# A nanobody against the helix and loops of a bacterial ribonuclease

An arginine projects from a helix of the target, a bacterial ribonuclease, offering a binder both a charged tip and a long hydrocarbon stem. Two leucines and a glutamine follow it, then a loop of prolines and aromatic rings. Every structure and outcome here is computed, and none rests on a binding measurement.

Target sequence: MPAHRRAERSGRKAALSSLPPEAQRTLLLIKQGGPFPYPRKDGSTFGNYEKRLPYQPRGHYREYTVPTPGSRDRGARRIIAGSPPETSGEYYYTDNHYRSFRRIRE

Starting nanobody: DVQLVESGGGLVQAGGSLRLSCAASGFTFSNYVMYWGRQAPGKGREWVSGISRAGNITAYASSVKGRFTISRDNAKNTLYLQMNNLKPEDTALYYCAREDLQNPGGLYWGQGTQVTVSS

Backbone model:
């Protein structure tokens, strides 16, 4: 089994405590409905066009920025939430701009 | 101007308890998610806990979960951290923090209160 294929999949879980503190902060904001650091982008629909997450109807997945310290832009780190974002318990983390995901284990 | 003033630190034996307070002024406290962080000697600052605006959603670093409880009193503009079953590795300067909405991803930090846990 090639190691790089597993590295690109979102099939593994990650404990919330193992993620950067900015991811832990972002999840808290998602659960309370904001306010978000990038309000024009945070909470927008994530299309899942590359099908790296389980199939769901359009609008199910919402994306949120996980700020990268010192970055001038939003960086590559995101949390994707299944609907309803505040309460679903369905959260995925990417640190490589949607190329791979890990399910967040709370 | 935004001010965050921590208090309640001190010297305590392992297994003991302390309650930290953070008095907030210069902003509408109830509009902000609040955090505790800490910095042990020779280490970087680490996030410890966070709490939603209403106080009904909390989050904890794994190293403190089950031992520390974050809470807030919005009528008193005060954030709290109840620390139980303290260990020597909890020795650190403890800071409260607020989201810095003018600098996304950043935090406003207080000056800190020292907690020293002797074995």
């Amino acid at each position: 089994m090639p190691a790089h294929r597993r590295a690109e999949r979102s099939g593994r879980k990650a404990a919330l405590s193992s993620l950067p503190p900015e991811a832990q902060r972002t999840l808290l904001l998602i659960k309370q409905g904001g306010p978000f650091p990038y309000p024009r982008k945070d909470g927008s629909t994530f299309g899942n066009y590359e099908k790296r997450l389980p199939y769901q109807p359009r609008g199910h997945y919402r994306e949120y920025t996980v700020p990268t310290p010192g970055s001038r832009d939003r960086g590559a780190r995101r949390i994707i939430a299944g609907s309803p974002p505040e309460t679903s318990g369905e959260y995925y983390y990417t640190d490589n701009h949607y190329r791979s995901f890990r399910r967040i284990r709370e | 101007d935004v001010q965050l003033v921590e208090s309640g630190g001190g010297l305590v034996q392992a297994g003991g308890s302390l309650r930290l307070s953070c008095a907030a002024s210069g902003f509408t406290f109830s509009n902000y998610v609040m955090y505790w962080g800490r910095q042990a000697p020779g280490k970087g600052r680490e996030w410890v806990s966070g709490i939603s605006r209403a106080g009904n959603i909390t989050a904890y670093a794994s190293s403190v979960k089950g031992r520390f409880t974050i809470s807030r009193d919005n009528a008193k503009n005060t954030l709290y951290l109840q620390m139980n079953n303290l260990k020597p590795e909890d020795t650190a300067l403890y800071y409260c923090a607020r989201e810095d909405l003018q600098n996304p991803g950043g935090l406003y930090w207080g000056q800190g209160t020292q907690v020293t846990v002797s074995s």

Numbering runs sequentially along each chain, without an antibody scheme. At the start, target Arg25 forms a salt bridge with binder Glu99, hydrogen-bonds to the backbone of binder Gly105, and lies against binder Tyr35, Trp47 and Leu107. Each candidate edits the binder and is compared with its parent, the best design so far.

## CDR2 and the target helix

How does S52N+R53I, in CDR2, fare? It scores far below the parent. Binder Ser52 and Arg53 originally rest against target Gln32, and Arg53 hydrogen-bonds to both Gln32 and the target's Gly34 backbone. The candidate cannot be placed reliably, so its contacts are unknown and neither edit can be singled out.

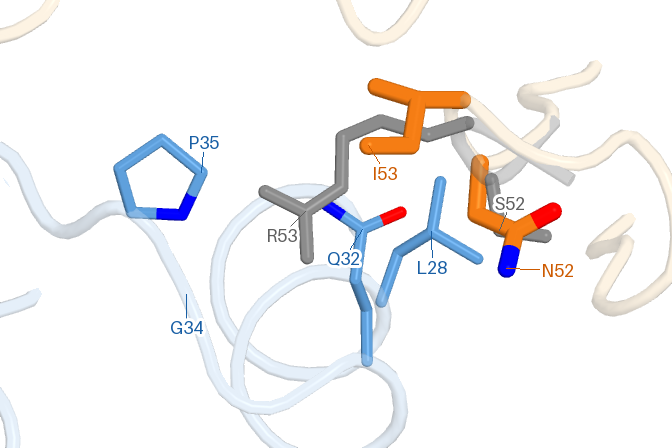
S52N+R53I near target Gln32 and Gly34, with old side chains in gray, new ones in orange and target residues in blue. The close-ups each come from a single predicted structure, whose polar contacts are dashed; the text follows the consensus of the predictions, so the two can differ.

What follows from R53Q+I57L in the same loop? Predicted affinity decreases. Binder Gln53 keeps the contacts with target Gln32 but lacks the bond to Gly34. Binder Leu57 still meets target Lys31 but no longer Leu28, suggesting that leucine's branching fits this helix less well. Either loss could matter.

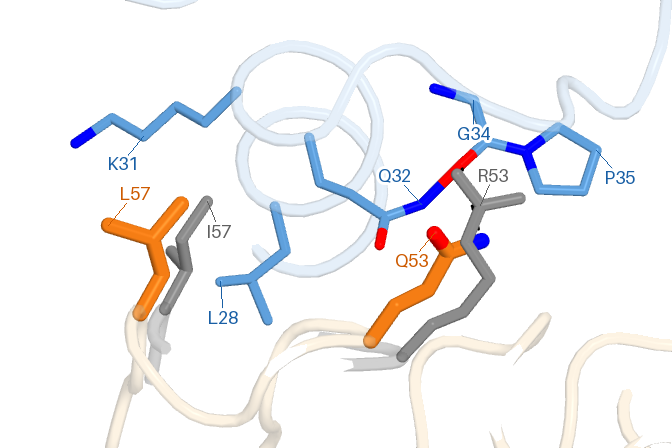
R53Q+I57L beside target Leu28, Lys31, Gln32 and Gly34.

What about Y35F+E99R, in CDR1 and CDR3? The calculation strongly disfavors it. The salt bridge to target Arg25 disappears and the binder shifts: its Arg99 bonds to the target's Gln32 backbone, while its ring at 35 trades target Arg25 for Leu29. Binder Trp47 also leaves target Pro21 and Gln24. Repulsion between the arginines is plausible, though the lost hydroxyl may contribute.

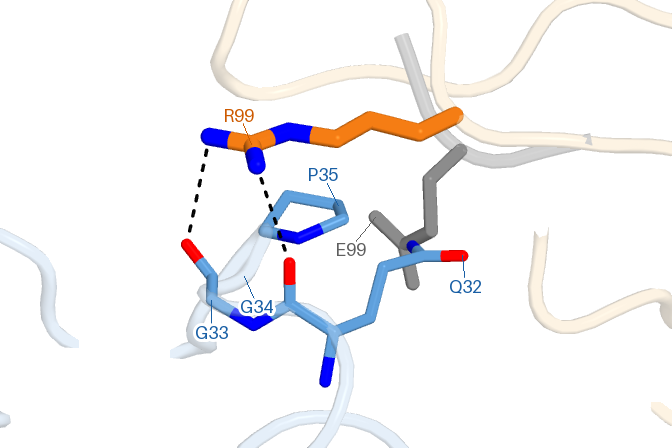
E99R near target Gln32, Gly33 and Gly34, with the old binder laid onto the new pose.

How does G50F+P104F, adding rings to CDR2 and CDR3, compare? Predicted binding is greatly reduced. In the parent, binder Gly50 grazes target Leu28 and binder Pro104 sits against target Pro37 and Tyr38. No dependable complex emerges for the candidate. A ring may not fit where glycine sits, but the paired edits leave the cause open.

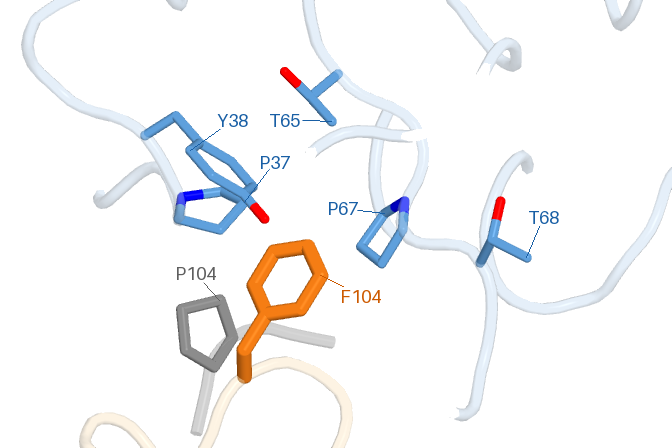
P104F with target Pro37, Tyr38 and Pro67.

Where does R53A+T58I, both in CDR2, land? It scores above the parent, and both edits carry forward. Binder Ala53 gives up arginine's packing against target Gln32 and its bond to Gly34, yet keeps the backbone hydrogen bond to Gln32, which needs no long side chain. Binder Ile58 brushes target Leu28, whereas threonine has no steady contact. These changes do not clearly explain the gain, and neither edit alone earns the credit.

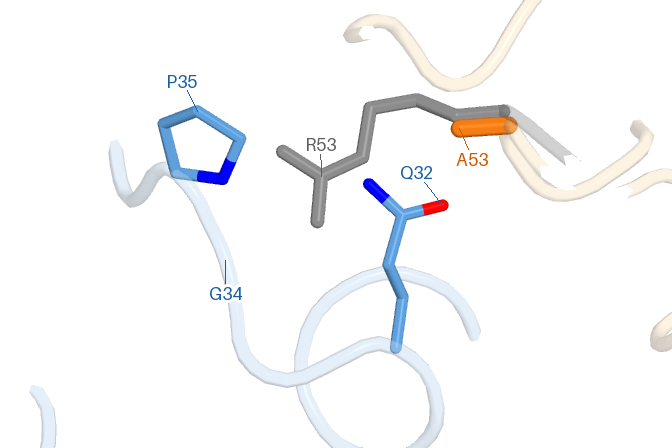
R53A beside target Gln32, Gly34 and Pro35.

## Around target Arg25 and Leu28

What does Y35L+L107F, in CDR1 and CDR3, do to this new parent? Predicted affinity decreases sharply. Binder Tyr35 and Leu107 both flank target Arg25, and exchanging their aromatic and aliphatic characters leaves the binding mode unresolved. The arginine's surroundings may depend on particular shapes more than on hydrophobicity.

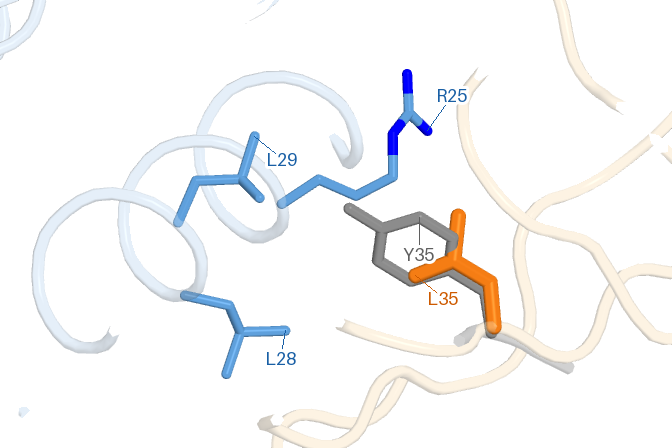
Y35L with target Arg25, Leu28 and Leu29.

How does I57V+P104M, in CDR2 and CDR3, turn out? It scores far below the parent. Binder Val57 still meets target Leu28 and Lys31, and binder Met104 still meets target Pro37 and Tyr38, so the contacts do not explain the drop. A smaller packing surface at 57, or a looser loop without proline, might contribute.

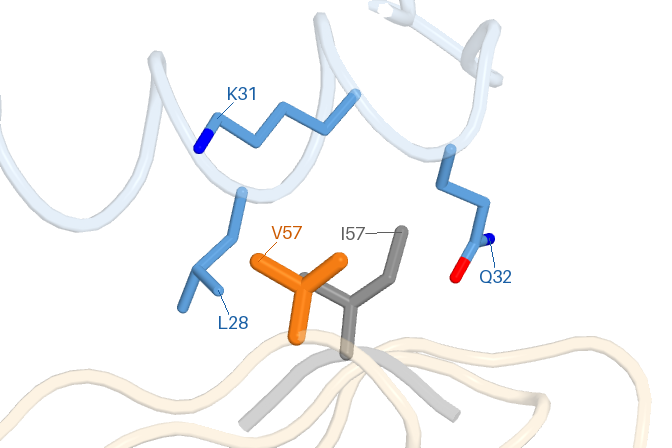
I57V beside target Leu28, Lys31 and Gln32.

What happens with A53Y alone? It is heavily disfavored by the calculation. Binder Ala53 holds target Gln32 through its backbone, whereas the tyrosine version has no trustworthy placement. Since long, flexible arginine and glutamine both preserve that bond, the difficulty may be stiff bulk near the backbone, which the earlier isoleucine also brings.

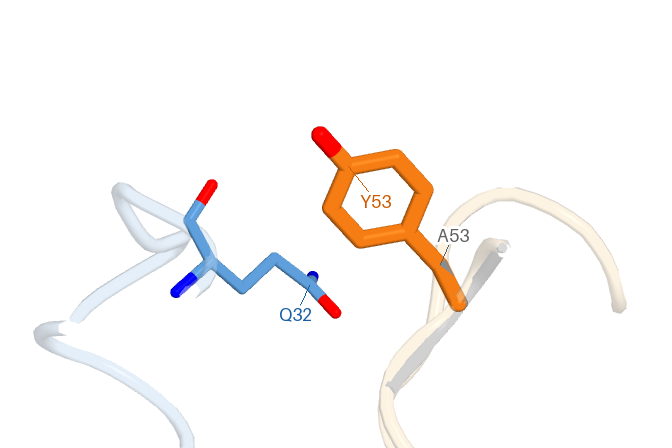
A53Y near target Gln32, with the candidate laid onto the parent's pose.

What comes of Y35N+E99D, in CDR1 and CDR3? Predicted affinity decreases steeply. In the parent, binder Tyr35 lies against target Arg25, while binder Glu99 pairs with that arginine's charge and touches target Leu29. The candidate's position is too uncertain to read contacts from. Aspartate keeps the charge but is one carbon shorter, and asparagine lacks a ring, so either might leave the arginine poorly held.

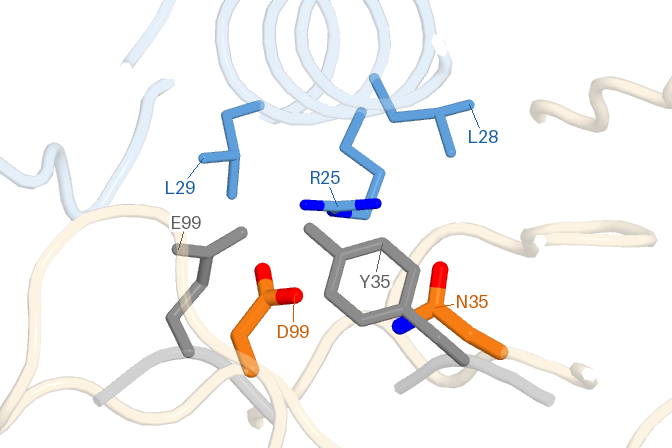
Y35N+E99D with target Arg25, Leu28 and Leu29.

And G50E, at the base of CDR2? Predicted binding is much reduced. Binder Gly50 lies just within reach of target Leu28, and with glutamate there the model finds no convincing arrangement. The edit probably forces bulk and charge into a tight space beside a hydrophobic residue.

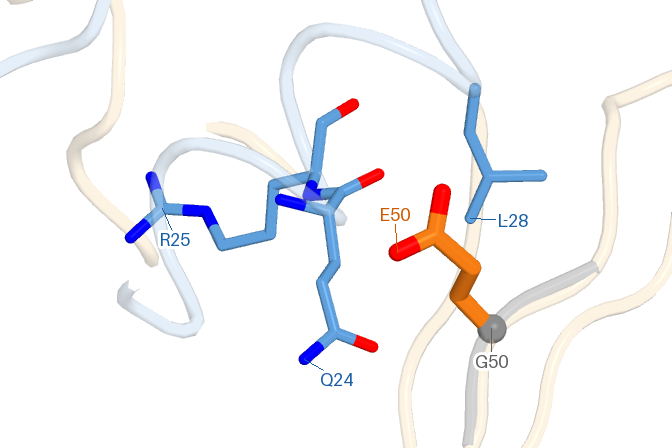
G50E near target Gln24, Arg25 and Leu28, with the candidate laid onto the parent's pose.

How does Y35F fare by itself in CDR1? It scores far below the parent, although only a hydroxyl is removed. Binder Phe35 stays against target Arg25 and also reaches Leu28. Elsewhere, binder Gly105 loses its backbone bond to target Arg25, and binder Ala59 comes away from target Leu28. The hydroxyl may help seat the surrounding interface, which would fit the poor showing of every candidate that replaces this tyrosine.

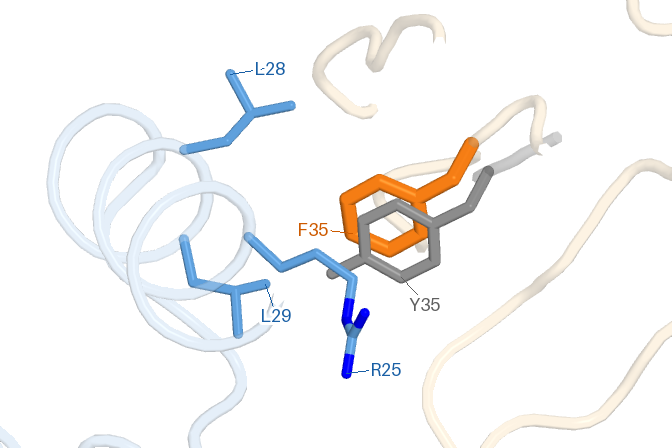
Y35F beside target Arg25, Leu28 and Leu29.

## CDR3 and the target's proline-rich loops

What is the effect of P104R+G106W, both in CDR3? The calculation strongly disfavors the pair. Binder Arg104 keeps proline's contacts with target Pro37 and Tyr38 and adds a hydrogen bond to the Pro37 backbone. Binder Trp106 reaches target Pro69, whereas glycine only skims target Arg25. These added contacts do not account for the result. Proline restrains a backbone and glycine permits unusual turns, so replacing them may cost the loop its preferred shape.

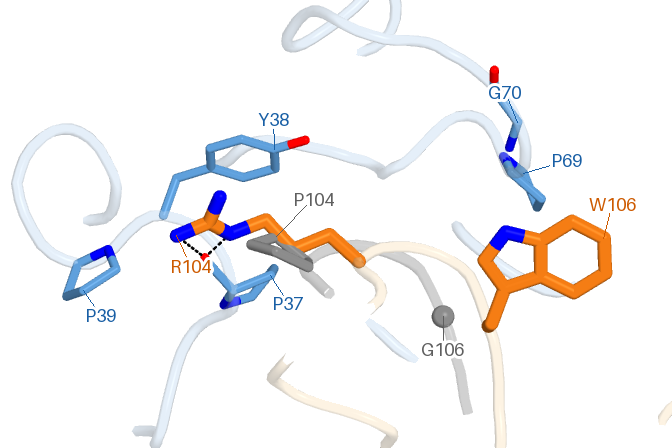
P104R+G106W with target Pro37, Tyr38 and Pro69.

Where does the single edit P104Y land? Predicted affinity decreases. Binder Tyr104 touches target Tyr38 but gives up proline's contact with target Pro37. Compact proline seems to fit this spot better than a larger side chain, in keeping with the paired edits that put phenylalanine, methionine or arginine here.

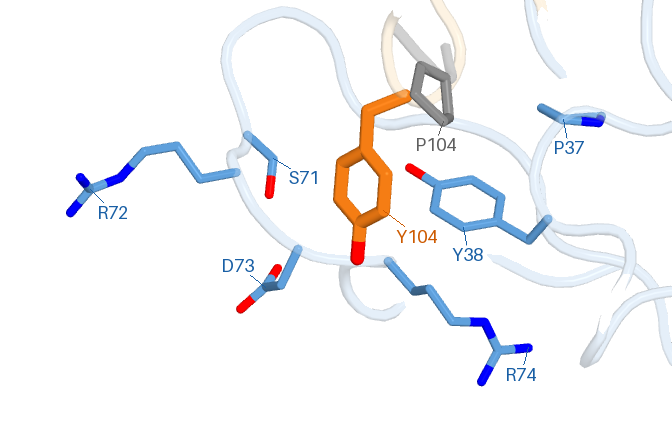
P104Y near target Pro37, Tyr38 and the stretch from Ser71 to Arg74.

What about L101Y, earlier in the same loop? Predicted binding is improved, and the edit joins R53A+T58I in the parent. Binder Leu101 rests only on target Pro35. Tyr101 spreads across target Pro35, Phe36 and Pro37 and hydrogen-bonds to the Pro35 backbone. Aromatic faces pack well against proline rings, and a hydroxyl can pair with exposed backbone, so both features probably contribute.

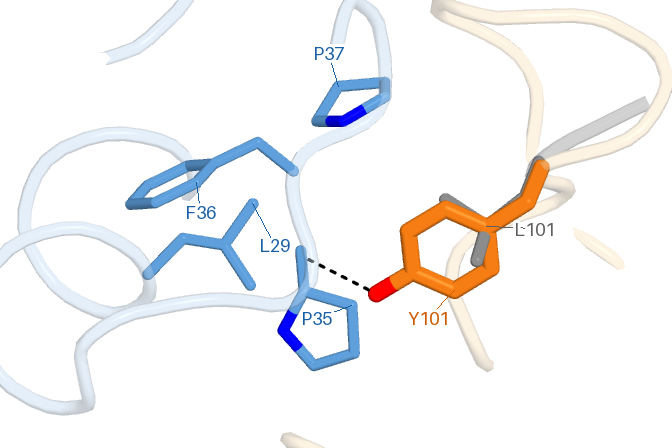
L101Y beside target Pro35, Phe36 and Pro37.

How does N56G+G105L, in CDR2 and CDR3, compare with this parent? It scores far below it. Binder position 56 has no lasting target contact before or after. Binder Leu105 meets target Pro67 but lacks glycine's backbone bond to target Arg25, which instead bonds to the backbone of binder Asp100. Binder Tyr101 trades its bond to target Pro35 for contacts with Leu29 and Gln32, both of which binder Val33 loses. The leucine is the likelier cause of this reshuffling, though the pair cannot establish that.

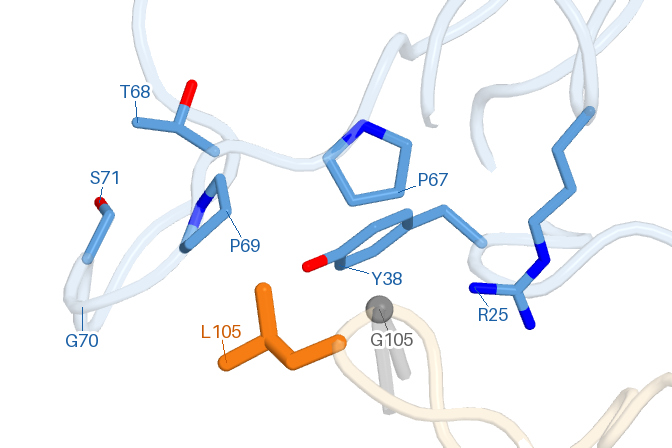
G105L with target Arg25, Tyr38 and Pro67.

## The helix face and its flanks

What follows from G50K+E99D, in CDR2 and CDR3? Predicted binding is greatly reduced. The parent has binder Gly50 close to target Leu28, and binder Glu99 engaging target Arg25 and Leu29. The candidate yields no reliable complex. Lysine may crowd position 50, as phenylalanine and glutamate may, and aspartate may fall short of the arginine, but the two effects cannot be separated.

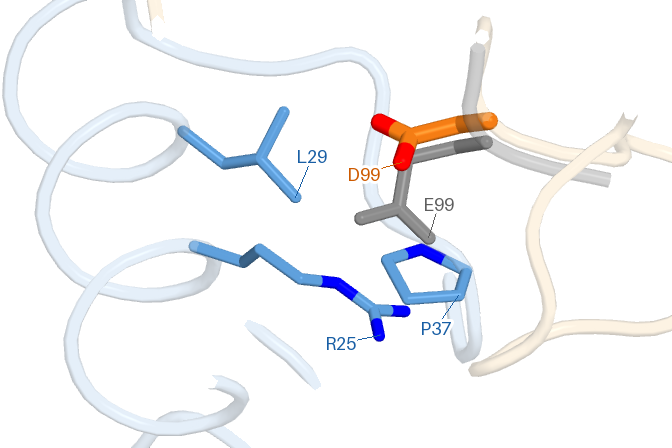
E99D near target Arg25, Leu29 and Pro37, with the candidate laid onto the parent's pose.

What does G105L do alone in CDR3? Predicted affinity decreases sharply, so this edit needs no help from N56G to cause a large drop. Binder Leu105 lies against target Pro67, Thr68 and Pro69, but the backbone bond to target Arg25 is again missing. Binder Tyr35 also parts from that arginine, and binder Val33 from target Leu29 and Gln32. New contacts, such as binder Ile57 against target Gln32, apparently fail to make up for the disturbed hold on the helix.

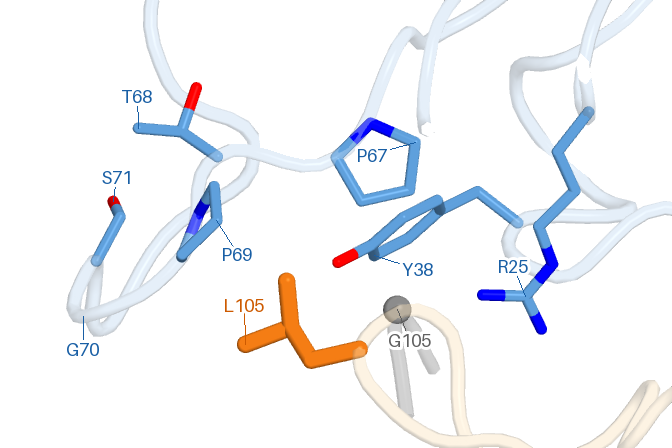
G105L with target Arg25, Pro67, Thr68 and Pro69.

How does S52R+L107F, in CDR2 and CDR3, turn out? It is heavily disfavored by the calculation. In the parent, binder Ser52 lightly touches target Gln32 and binder Leu107 rests against target Arg25. With both enlarged, the nanobody cannot be positioned with any certainty. Crowding at either site is plausible, but neither edit is tested alone.

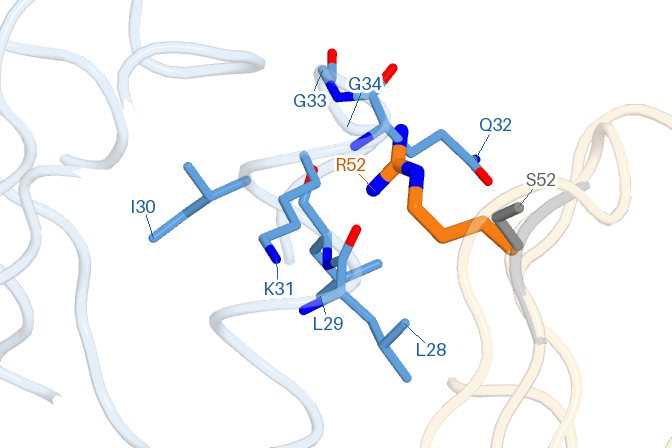
S52R near target Leu28, Lys31 and Gln32, with the candidate laid onto the parent's pose.

## The whole interface

The best design overall carries R53A+T58I+L101Y. It scores far above the starting nanobody, and its interface is predicted with confidence.

Final nanobody: DVQLVESGGGLVQAGGSLRLSCAASGFTFSNYVMYWGRQAPGKGREWVSGISAAGNIIAYASSVKGRFTISRDNAKNTLYLQMNNLKPEDTALYYCAREDYQNPGGLYWGQGTQVTVSS

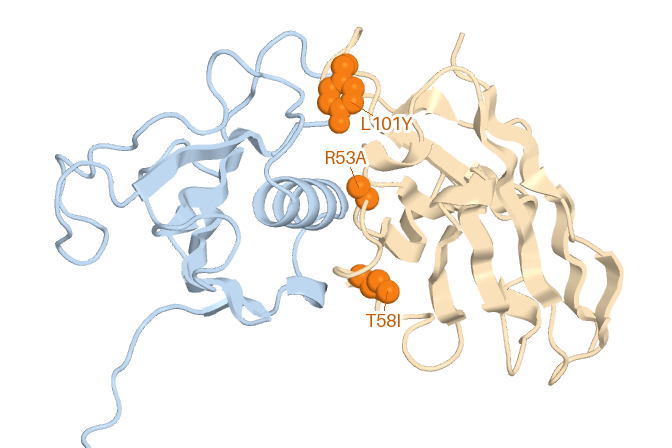
The final complex, with the target in pale blue, the binder in pale orange and the side chains of R53A+T58I+L101Y as orange spheres.

The predictions favor a binder that surrounds target Arg25, with glutamate at 99 for the salt bridge, glycine at 105 for a backbone hydrogen bond, and Tyr35, Trp47 and Leu107 for packing. At 35, even phenylalanine is a poor substitute. Further along the helix, branched binder Val33 and Ile57 cover the patch around target Leu28, helped by binder Ala59. Target Gln32 is held by the backbones of binder Asn31 and Ala53, and the small side chain at 53 is favored in combination with isoleucine at 58. Against the target loop from Pro35 to Tyr38, the calculation prefers tyrosine at binder position 101 and proline at 104.

The predictions argue against adding bulk at binder Gly50 or Gly105, placing tyrosine at 53, and replacing Tyr35 or Pro104. Shortening or reversing the charged side chain at 99, altering Ile57 and enlarging Ser52 or Leu107 also look unfavorable, though only paired edits support this. Extra contacts with the target loop from Pro67 to Pro69 bring no predicted benefit in these candidates, so the favored approach is to keep the hold on the helix and add aromatic packing on the loop just after it.